# Side-chain substitutions in a minibinder against a bacterial CRM domain-containing protein

Our target is a bacterial CRM domain-containing protein, with this sequence: MKQLKGSERTYLRGLAHHLKPVVIVGEQGITDKLIQATNEALDLHELIKVKFNSFKEQKKALAQEIEERTQSEMVGMIGHIAMFYRQQPDPKKRSIQLPKRSQEEAA

The minibinder we start from has this sequence: DKDRKEMIEVFKDIFDEVKDYYKRAKKAGDKRSARKFKKRKKQLKKSLKRFMNGKITVLEQYDELYAIDDKILNAFEEFIAAQ

Predicted starting complex, target first:
């Protein structure tokens, strides 16, 4: 997955601030079922919130595990919420349009 | 207004988090960590007050919360490592 630029991460956090969490990390931690639910949510929405009801003290490490296992990118973490982005590979199915990278890509 | 309510909910989560960390640092006798958490509580209150007084936008408030929470989490990792 291509790494997001700082401006893209800021844009995505702005889009995310009014979203509701659709995935919750409970007492069983990062399970295969949680990863499957996260993948399904990313496929539908591209940008999602994950709430940590358990493991709040380990949430940075668990968020990294989610990134790795879902091939997504965490765009922010705040309180007990982490936000993850994974672009839909089919351009026709995308719901989010990132700001263009015109000058840097042309170089 | 929905954006304000959601931001306040996020603020409350962070504030409750640092309040808990402050209490735990005091109970452990870790005065340095307790002072760091108390400082972050003060920063949070000041940041929210600026938002409530119209000095910053909801997006600017979120940016400040991101920065303050990162410092809280780093201070907490240091506190736990010292235990």
């Amino acid at each position: 997955m291509k790494q997001l630029k700082g401006s893209e991460r800021t844009y995505l956090r702005g889009l995310a601030h009014h979203l509701k969490p659709v995935v919750i990390v409970g007492e069983q931690g990062i399970t295969d079922k949680l990863i499957q639910a996260t993948n399904e949510a990313l496929d539908l929405h591209e940008l999602i919130k994950v709430k940590f009801n358990s493991f709040k003290e380990q949430k940075k490490a668990l968020a990294q595990e989610i990134e790795e296992r879902t091939q997504s990118e965490m765009v922010g973490m705040i309180g007990h919420i982490a936000m993850f982005y994974r672009q839909q590979p089919d351009p026709k199915k995308r719901s989010i349009q990132l700001p263009k990278r015109s000058q840097e890509e042309a170089a | 207004d929905k954006d304000r309510k959601e931001m306040i909910e996020v603020f409350k989560d962070i504030f409750d988090e640092v309040k808990d960390y402050y209490k735990r640092a005091k109970k452990a006798g870790d005065k340095r960590s307790a002072r760091k958490f108390k400082k972050r509580k003060k920063q949070l209150k000041k940041s929210l007050k600026r938002f409530m007084n119209g000095k910053i936008t909801v997006l600017e408030q979120y940016d400040e919360l991101y920065a303050i929470d990162d410092k809280i989490l780093n201070a907490f990792e240091e506190f736990i490592a010292a235990q």

Every structure and every effect on binding here is computed, and none is measured.

## R24->G

We begin in helix 1 of the binder with R24->G, and the mutant ranks lower than the starting design. The arginine forms a salt bridge with E57, in a target loop. With glycine there, the binder has no reliable predicted placement on the target. Glycine removes the charge and also tends to loosen a helix, so either effect could be responsible. The starting design remains our running best.

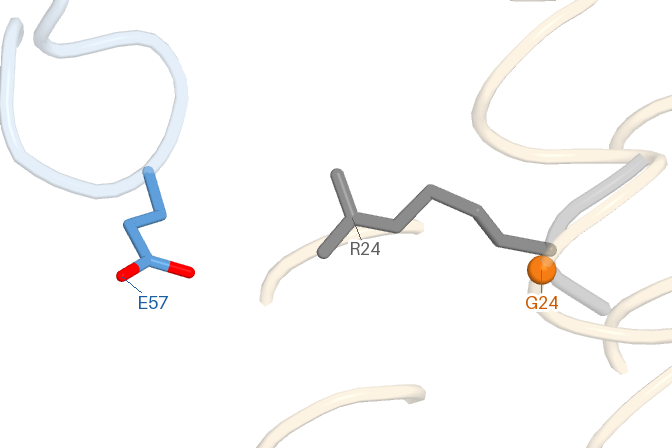
R24->G beside target E57, with the old side chain in gray, the new residue in orange and the target in blue. Each close-up shows one of several predicted models, with close polar atoms joined by dashes; the description keeps to bonds found in a majority of the models.

## Y62->A

Over in binder helix 3, Y62->A also ranks lower. The tyrosine rests against H17, on a target helix, and the alanine mutant leaves the arrangement of the complex uncertain. A methyl group probably cannot cover the surface that the aromatic ring does, so we keep tyrosine.

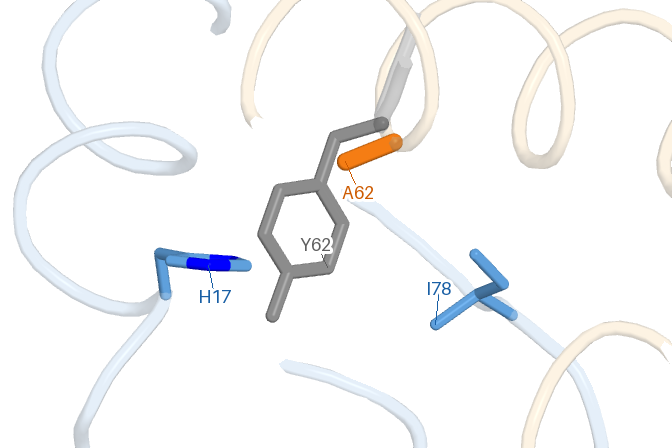
Y62->A, shown with target H17 and I78.

## E17->K

What about reversing a charge in helix 1? E17->K ranks below the running best. The binder's glutamate pairs with target K59, and once it becomes lysine, no dependable binding mode emerges. The likely reason is that an attraction has been exchanged for repulsion between positive charges.

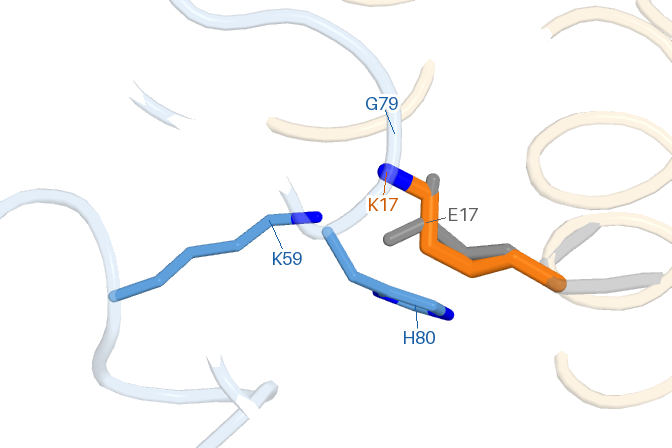
The E17->K mutant laid onto the earlier design's pose, with target K59, G79 and H80.

## L65->Q

With L65->Q, in helix 3, the design again ranks lower. The leucine only grazes target I78, yet the glutamine mutant cannot be placed with any certainty. So light a contact hardly explains the result. Perhaps leucine also supports the binder's own fold, a job for which a polar amide is less suited.

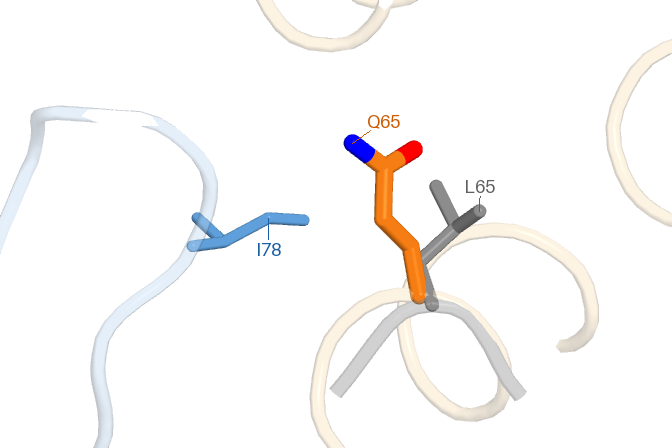
L65->Q next to target I78.

## E6->Y

The substitution E6->Y, early in helix 1, gives a lower-ranking mutant. The glutamate just brushes target H17, H18 and L19, and with tyrosine the predicted complex is poorly defined. The ring may be too bulky, or the lost charge may matter; the contacts do not tell us which.

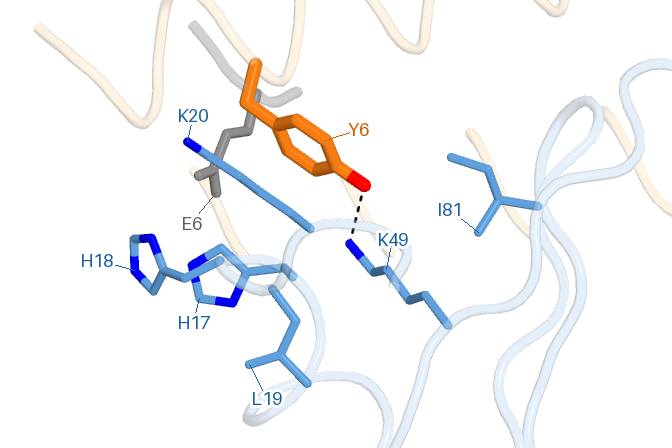
E6->Y among target H17, H18, L19, K20, K49 and I81.

## D69->N

Now take D69->N, in helix 3, which ranks higher. The aspartate has a hydrogen bond to the backbone of target G79, while the asparagine makes one to the backbone of target M77. Elsewhere, binder D63 gains a salt bridge with target R13, and binder D70 replaces binder E77 as the salt-bridge partner of target K60.

A plausible reading is that a neutral side chain sits more easily against this stretch of backbone, since taking water away from a charge is costly. This mutant becomes the running best.

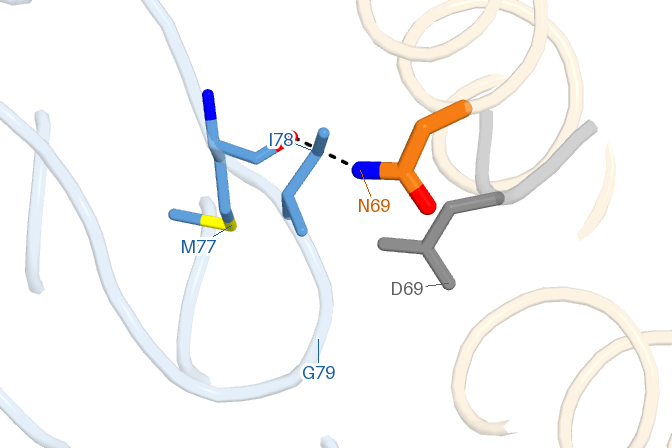
D69->N alongside target M77, I78 and G79.

## L73->F

On that background, L73->F in helix 3 ranks lower. Leucine lies against target K59, K60 and M77, whereas phenylalanine keeps the lysines and loses the methionine. Both side chains are hydrophobic, so the difference probably lies in shape, with the flat ring fitting less well than the branched leucine.

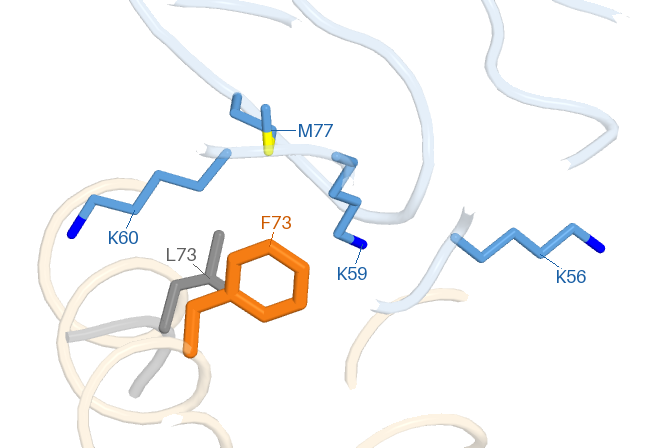
L73->F with target K56, K59, K60 and M77.

## N69->M

Back at position 69, N69->M ranks about level with the running best. The hydrogen bond to the backbone of target M77 gives way to packing against target G79, and the salt bridge to target K60 passes from binder D70 to binder E77.

Notice that methionine does about as well without the hydrogen bond. That suggests the advantage over aspartate comes mostly from being uncharged. We carry asparagine forward.

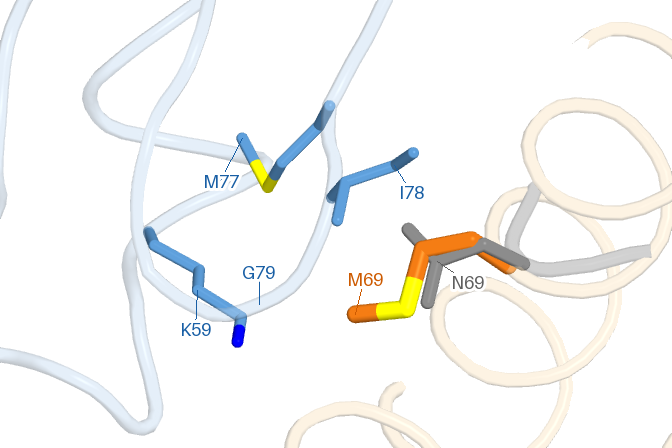
N69->M near target K59, M77, I78 and G79.

## Y66->F

Removing a hydroxyl in helix 3, with Y66->F, leaves the ranking essentially unchanged. Either ring covers the same target patch, made of R13 on a helix and the strand residues G76, M77, I78 and M83. Target K60 again switches its salt bridge from binder D70 to binder E77. The hydroxyl seems to add little on this largely nonpolar surface, and the running best stays as it is.

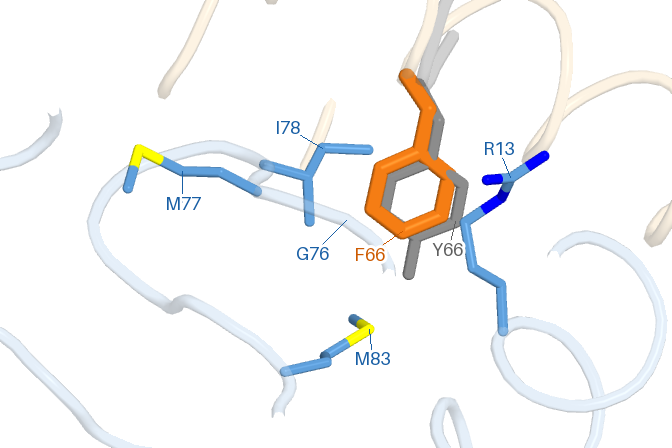
Y66->F against target R13, G76, M77, I78 and M83.

## N74->Y

The N74->Y mutant ranks lower. This helix 3 asparagine forms a hydrogen bond with target K60, while tyrosine finds no lasting contact with the target. Binder E77 also takes over the K60 salt bridge from binder D70, but we have seen that exchange with no change in rank. The missing hydrogen bond is therefore the likelier cause.

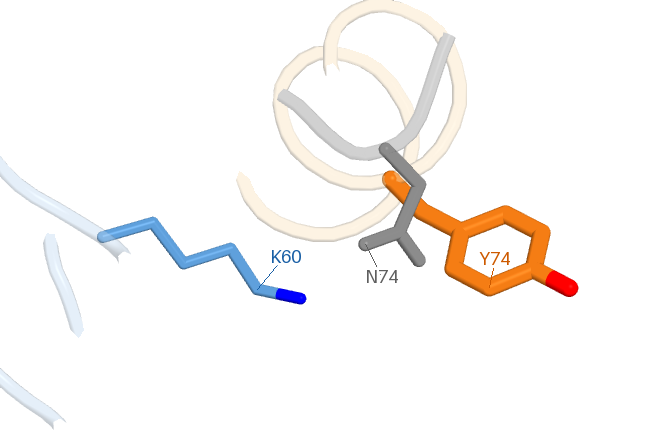
N74->Y beside target K60.

## Y62->H

Can a different ring serve at position 62? Y62->H ranks lower than the running best. Where tyrosine leans on target H17, the histidine mutant yields no trustworthy complex. Taken with the alanine result, this suggests that the site needs more bulk and nonpolar surface than either replacement offers.

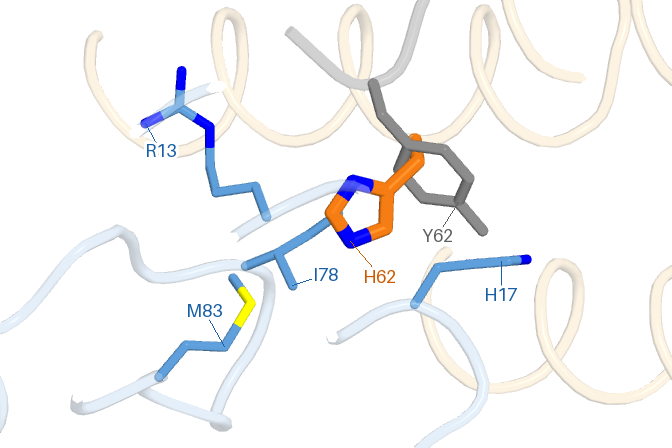
Y62->H with target R13, H17, I78 and M83.

## Y66->I

Next comes Y66->I, and it ranks higher. Isoleucine holds on to target R13, I78 and M83, while giving up the ring's contacts with G76 and M77. Its neighbours adjust as well: binder Y62 gains a hydrogen bond to target K49 and packing with target M83, and binder N69 adds a hydrogen bond to the backbone of target G79. Binder D70 loses its salt bridge with target K60, and binder L73 loses touch with target M77.

One interpretation is that a smaller hydrophobic side chain lets the nearby residues settle more favorably onto the target. The running best is now Y66->I/D69->N.

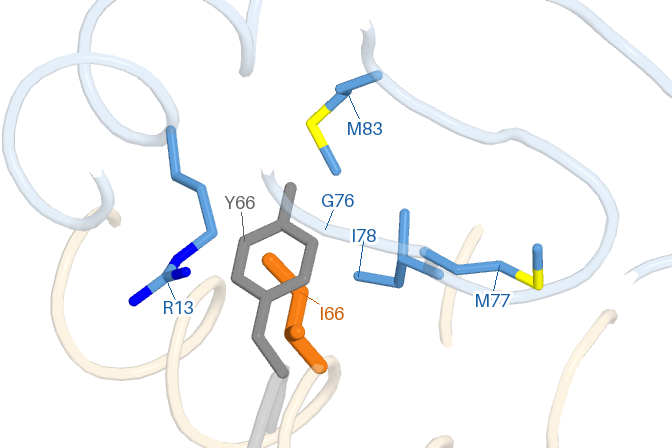
Y66->I facing target R13, G76, M77, I78 and M83.

## I66->W

Go the other way in size, with I66->W, and the design ranks far lower. Tryptophan reaches target G76 and M77 as well as R13, I78 and M83, but binder Y62 comes away from target I78 and M83. A close approach of like charges, binder D20 and target E57, also disappears without rescuing the mutant.

It looks as though the large ring makes its contacts at the expense of Y62. That fits the order at this position, with isoleucine ahead, tyrosine and phenylalanine together, and tryptophan well behind isoleucine.

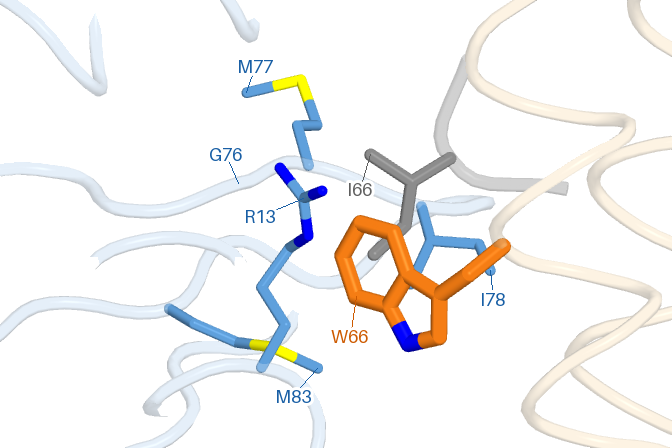
I66->W against target R13, G76, M77, I78 and M83.

## E77->N

Farther along helix 3, E77->N lowers the ranking. In the running best, the glutamate lies along target K60 and forms a salt bridge with it, whereas the shorter, neutral asparagine scarcely reaches that lysine. Binder D70 picks up a salt bridge to K60, and binder N69 loses its hydrogen bond to target G79. The replacement charge pair apparently does not make up for these losses.

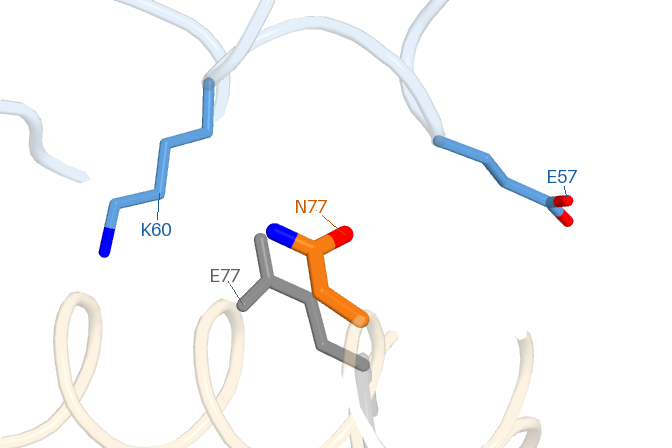
E77->N near target E57 and K60.

## D63->P

D63->P ranks far below the running best. The binder's aspartate forms a salt bridge with target R13, and the proline mutant has no well-defined position on the target. Proline removes the charge, and it also lacks the backbone NH that a helix uses for hydrogen bonding. It may therefore distort helix 3 right beside binder Y62, though we cannot separate these effects.

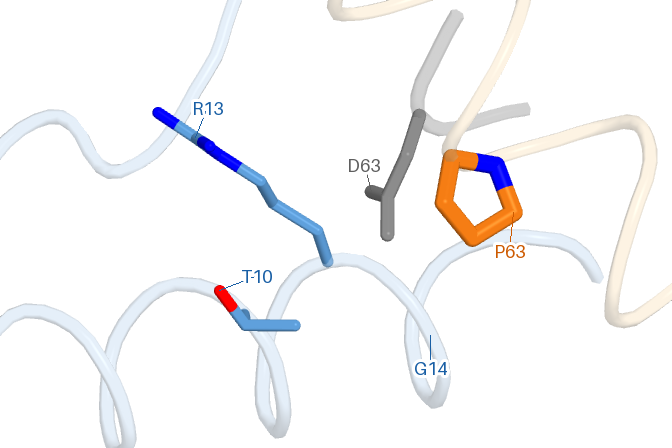
D63->P with target T10, R13 and G14.

## L73->F with I66 in place

We return to L73->F, now with isoleucine at binder position 66, and this time it ranks far lower. Leucine here contacts target K59. Phenylalanine spreads across target E57, K59 and K60, while binder E77 loses its packing against K60. The ring touches more of the target this time and still fares worse, so a poor fit of shape remains a reasonable explanation for both backgrounds.

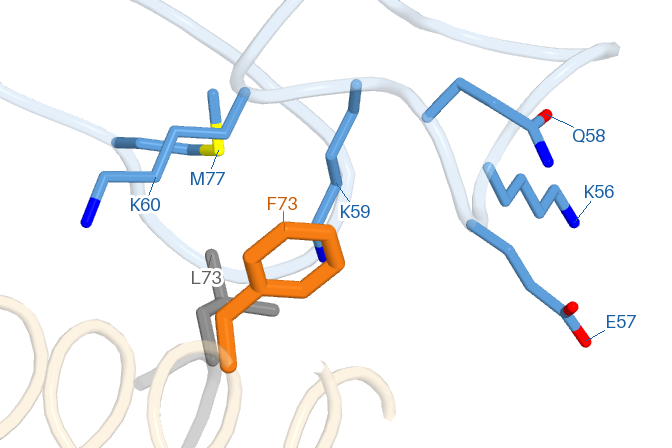
L73->F among target K56, E57, Q58, K59, K60 and M77.

## V10->H

In helix 1, V10->H ranks far higher. Valine and histidine both sit against target I78, and the only other change is that binder N69 loses its hydrogen bond to the backbone of target M77. These contacts do not explain so large a gain. The histidine ring may cover I78 better while keeping a polar edge toward water, but that is conjecture. We add this substitution to the running best.

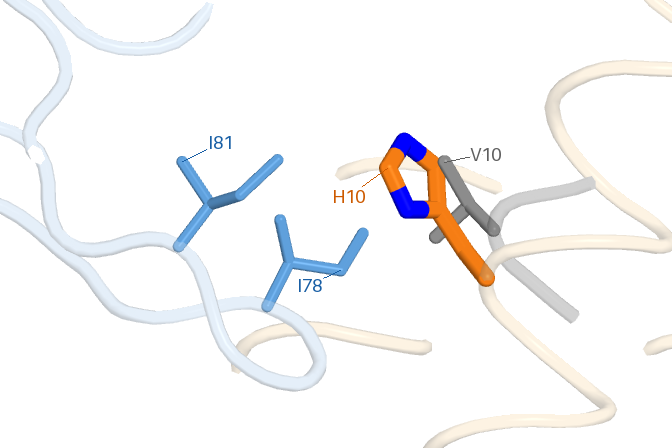
V10->H beside target I78 and I81.

## Y62->D

With Y62->D, the mutant ranks far lower. By now the binder's tyrosine nestles against target H17, I78 and M83 and forms a hydrogen bond with target K49. Aspartate leaves us without a credible model of the complex. You might expect an acid to suit the lysine, but it is probably too short and too polar for the surrounding patch. Like alanine and histidine, it lacks tyrosine's broad nonpolar face.

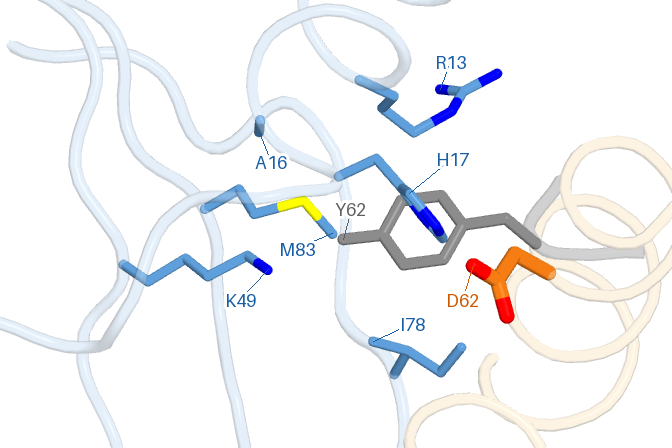
Y62->D with target R13, A16, H17, K49, I78 and M83.

## D13->L

The helix 1 substitution D13->L also ranks far lower. Aspartate rests against H80 in a target loop, while leucine contacts the neighbouring G79 instead. Binder N69 shifts its hydrogen bond from the backbone of target G79 to that of M77, and binder V58 gains contact with target H17. These changes suggest that the binder sits differently against the loop, which may prefer a small polar partner here. We keep aspartate.

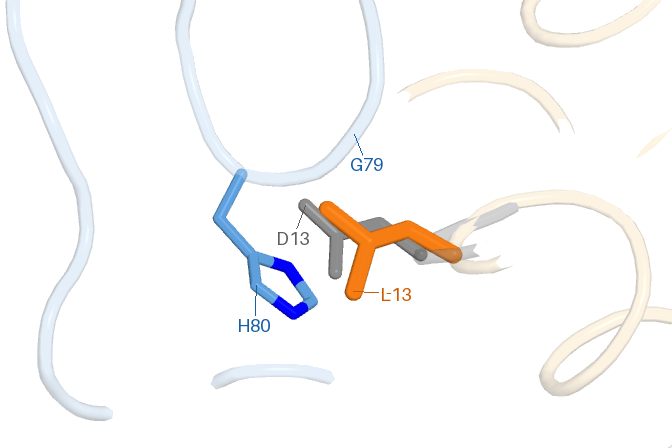
D13->L next to target G79 and H80.

## V10->H/Y66->I/D69->N

The best design overall carries V10->H/Y66->I/D69->N. It ranks far higher than the starting design, and its interface is predicted with confidence.

Here is its sequence: DKDRKEMIEHFKDIFDEVKDYYKRAKKAGDKRSARKFKKRKKQLKKSLKRFMNGKITVLEQYDELIAINDKILNAFEEFIAAQ

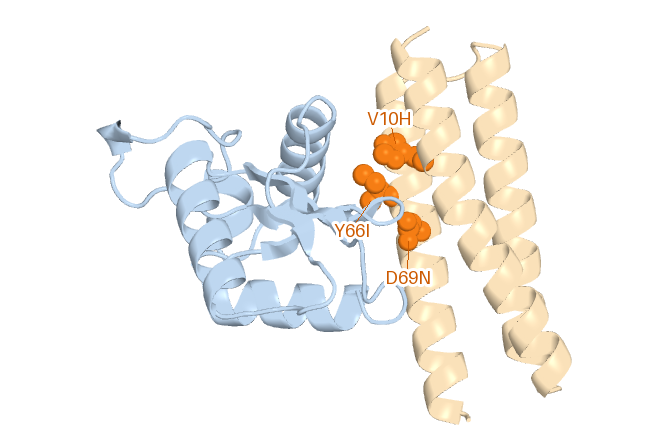
The whole final complex, with the target in pale blue, the binder in pale orange and the side chains of V10->H/Y66->I/D69->N as orange spheres.

So what does this target want from a binder? At the centre, the predictions favor well-fitted cover for target I78 and M83 and the nearby R13 and H17. On the binder, that means tyrosine at 62, a compact hydrophobic residue such as isoleucine at 66, leucine at 65 and histidine at 10. Beside the target's G79 and H80 loop, they favor an uncharged residue at binder position 69, where asparagine and methionine do about equally well, and aspartate over leucine at 13.

Around that centre, the predictions favor complementary charges: binder E17 with target K59, binder R24 with target E57, binder D63 with target R13, and binder E77 with target K60. Binder N74 adds a hydrogen bond to K60, and binder L73 lies against the target lysines.

The changes to avoid, on this computed evidence, are removing or reversing those charges, shrinking binder Y62, and putting glycine or proline at the helical positions tested. Extra bulk also needs care, since tryptophan at binder position 66, phenylalanine at 73 and tyrosine at 6 or 74 all rank lower. A side chain that touches more of the target can still cost its neighbours their contacts, so judge each substitution across the whole predicted interface.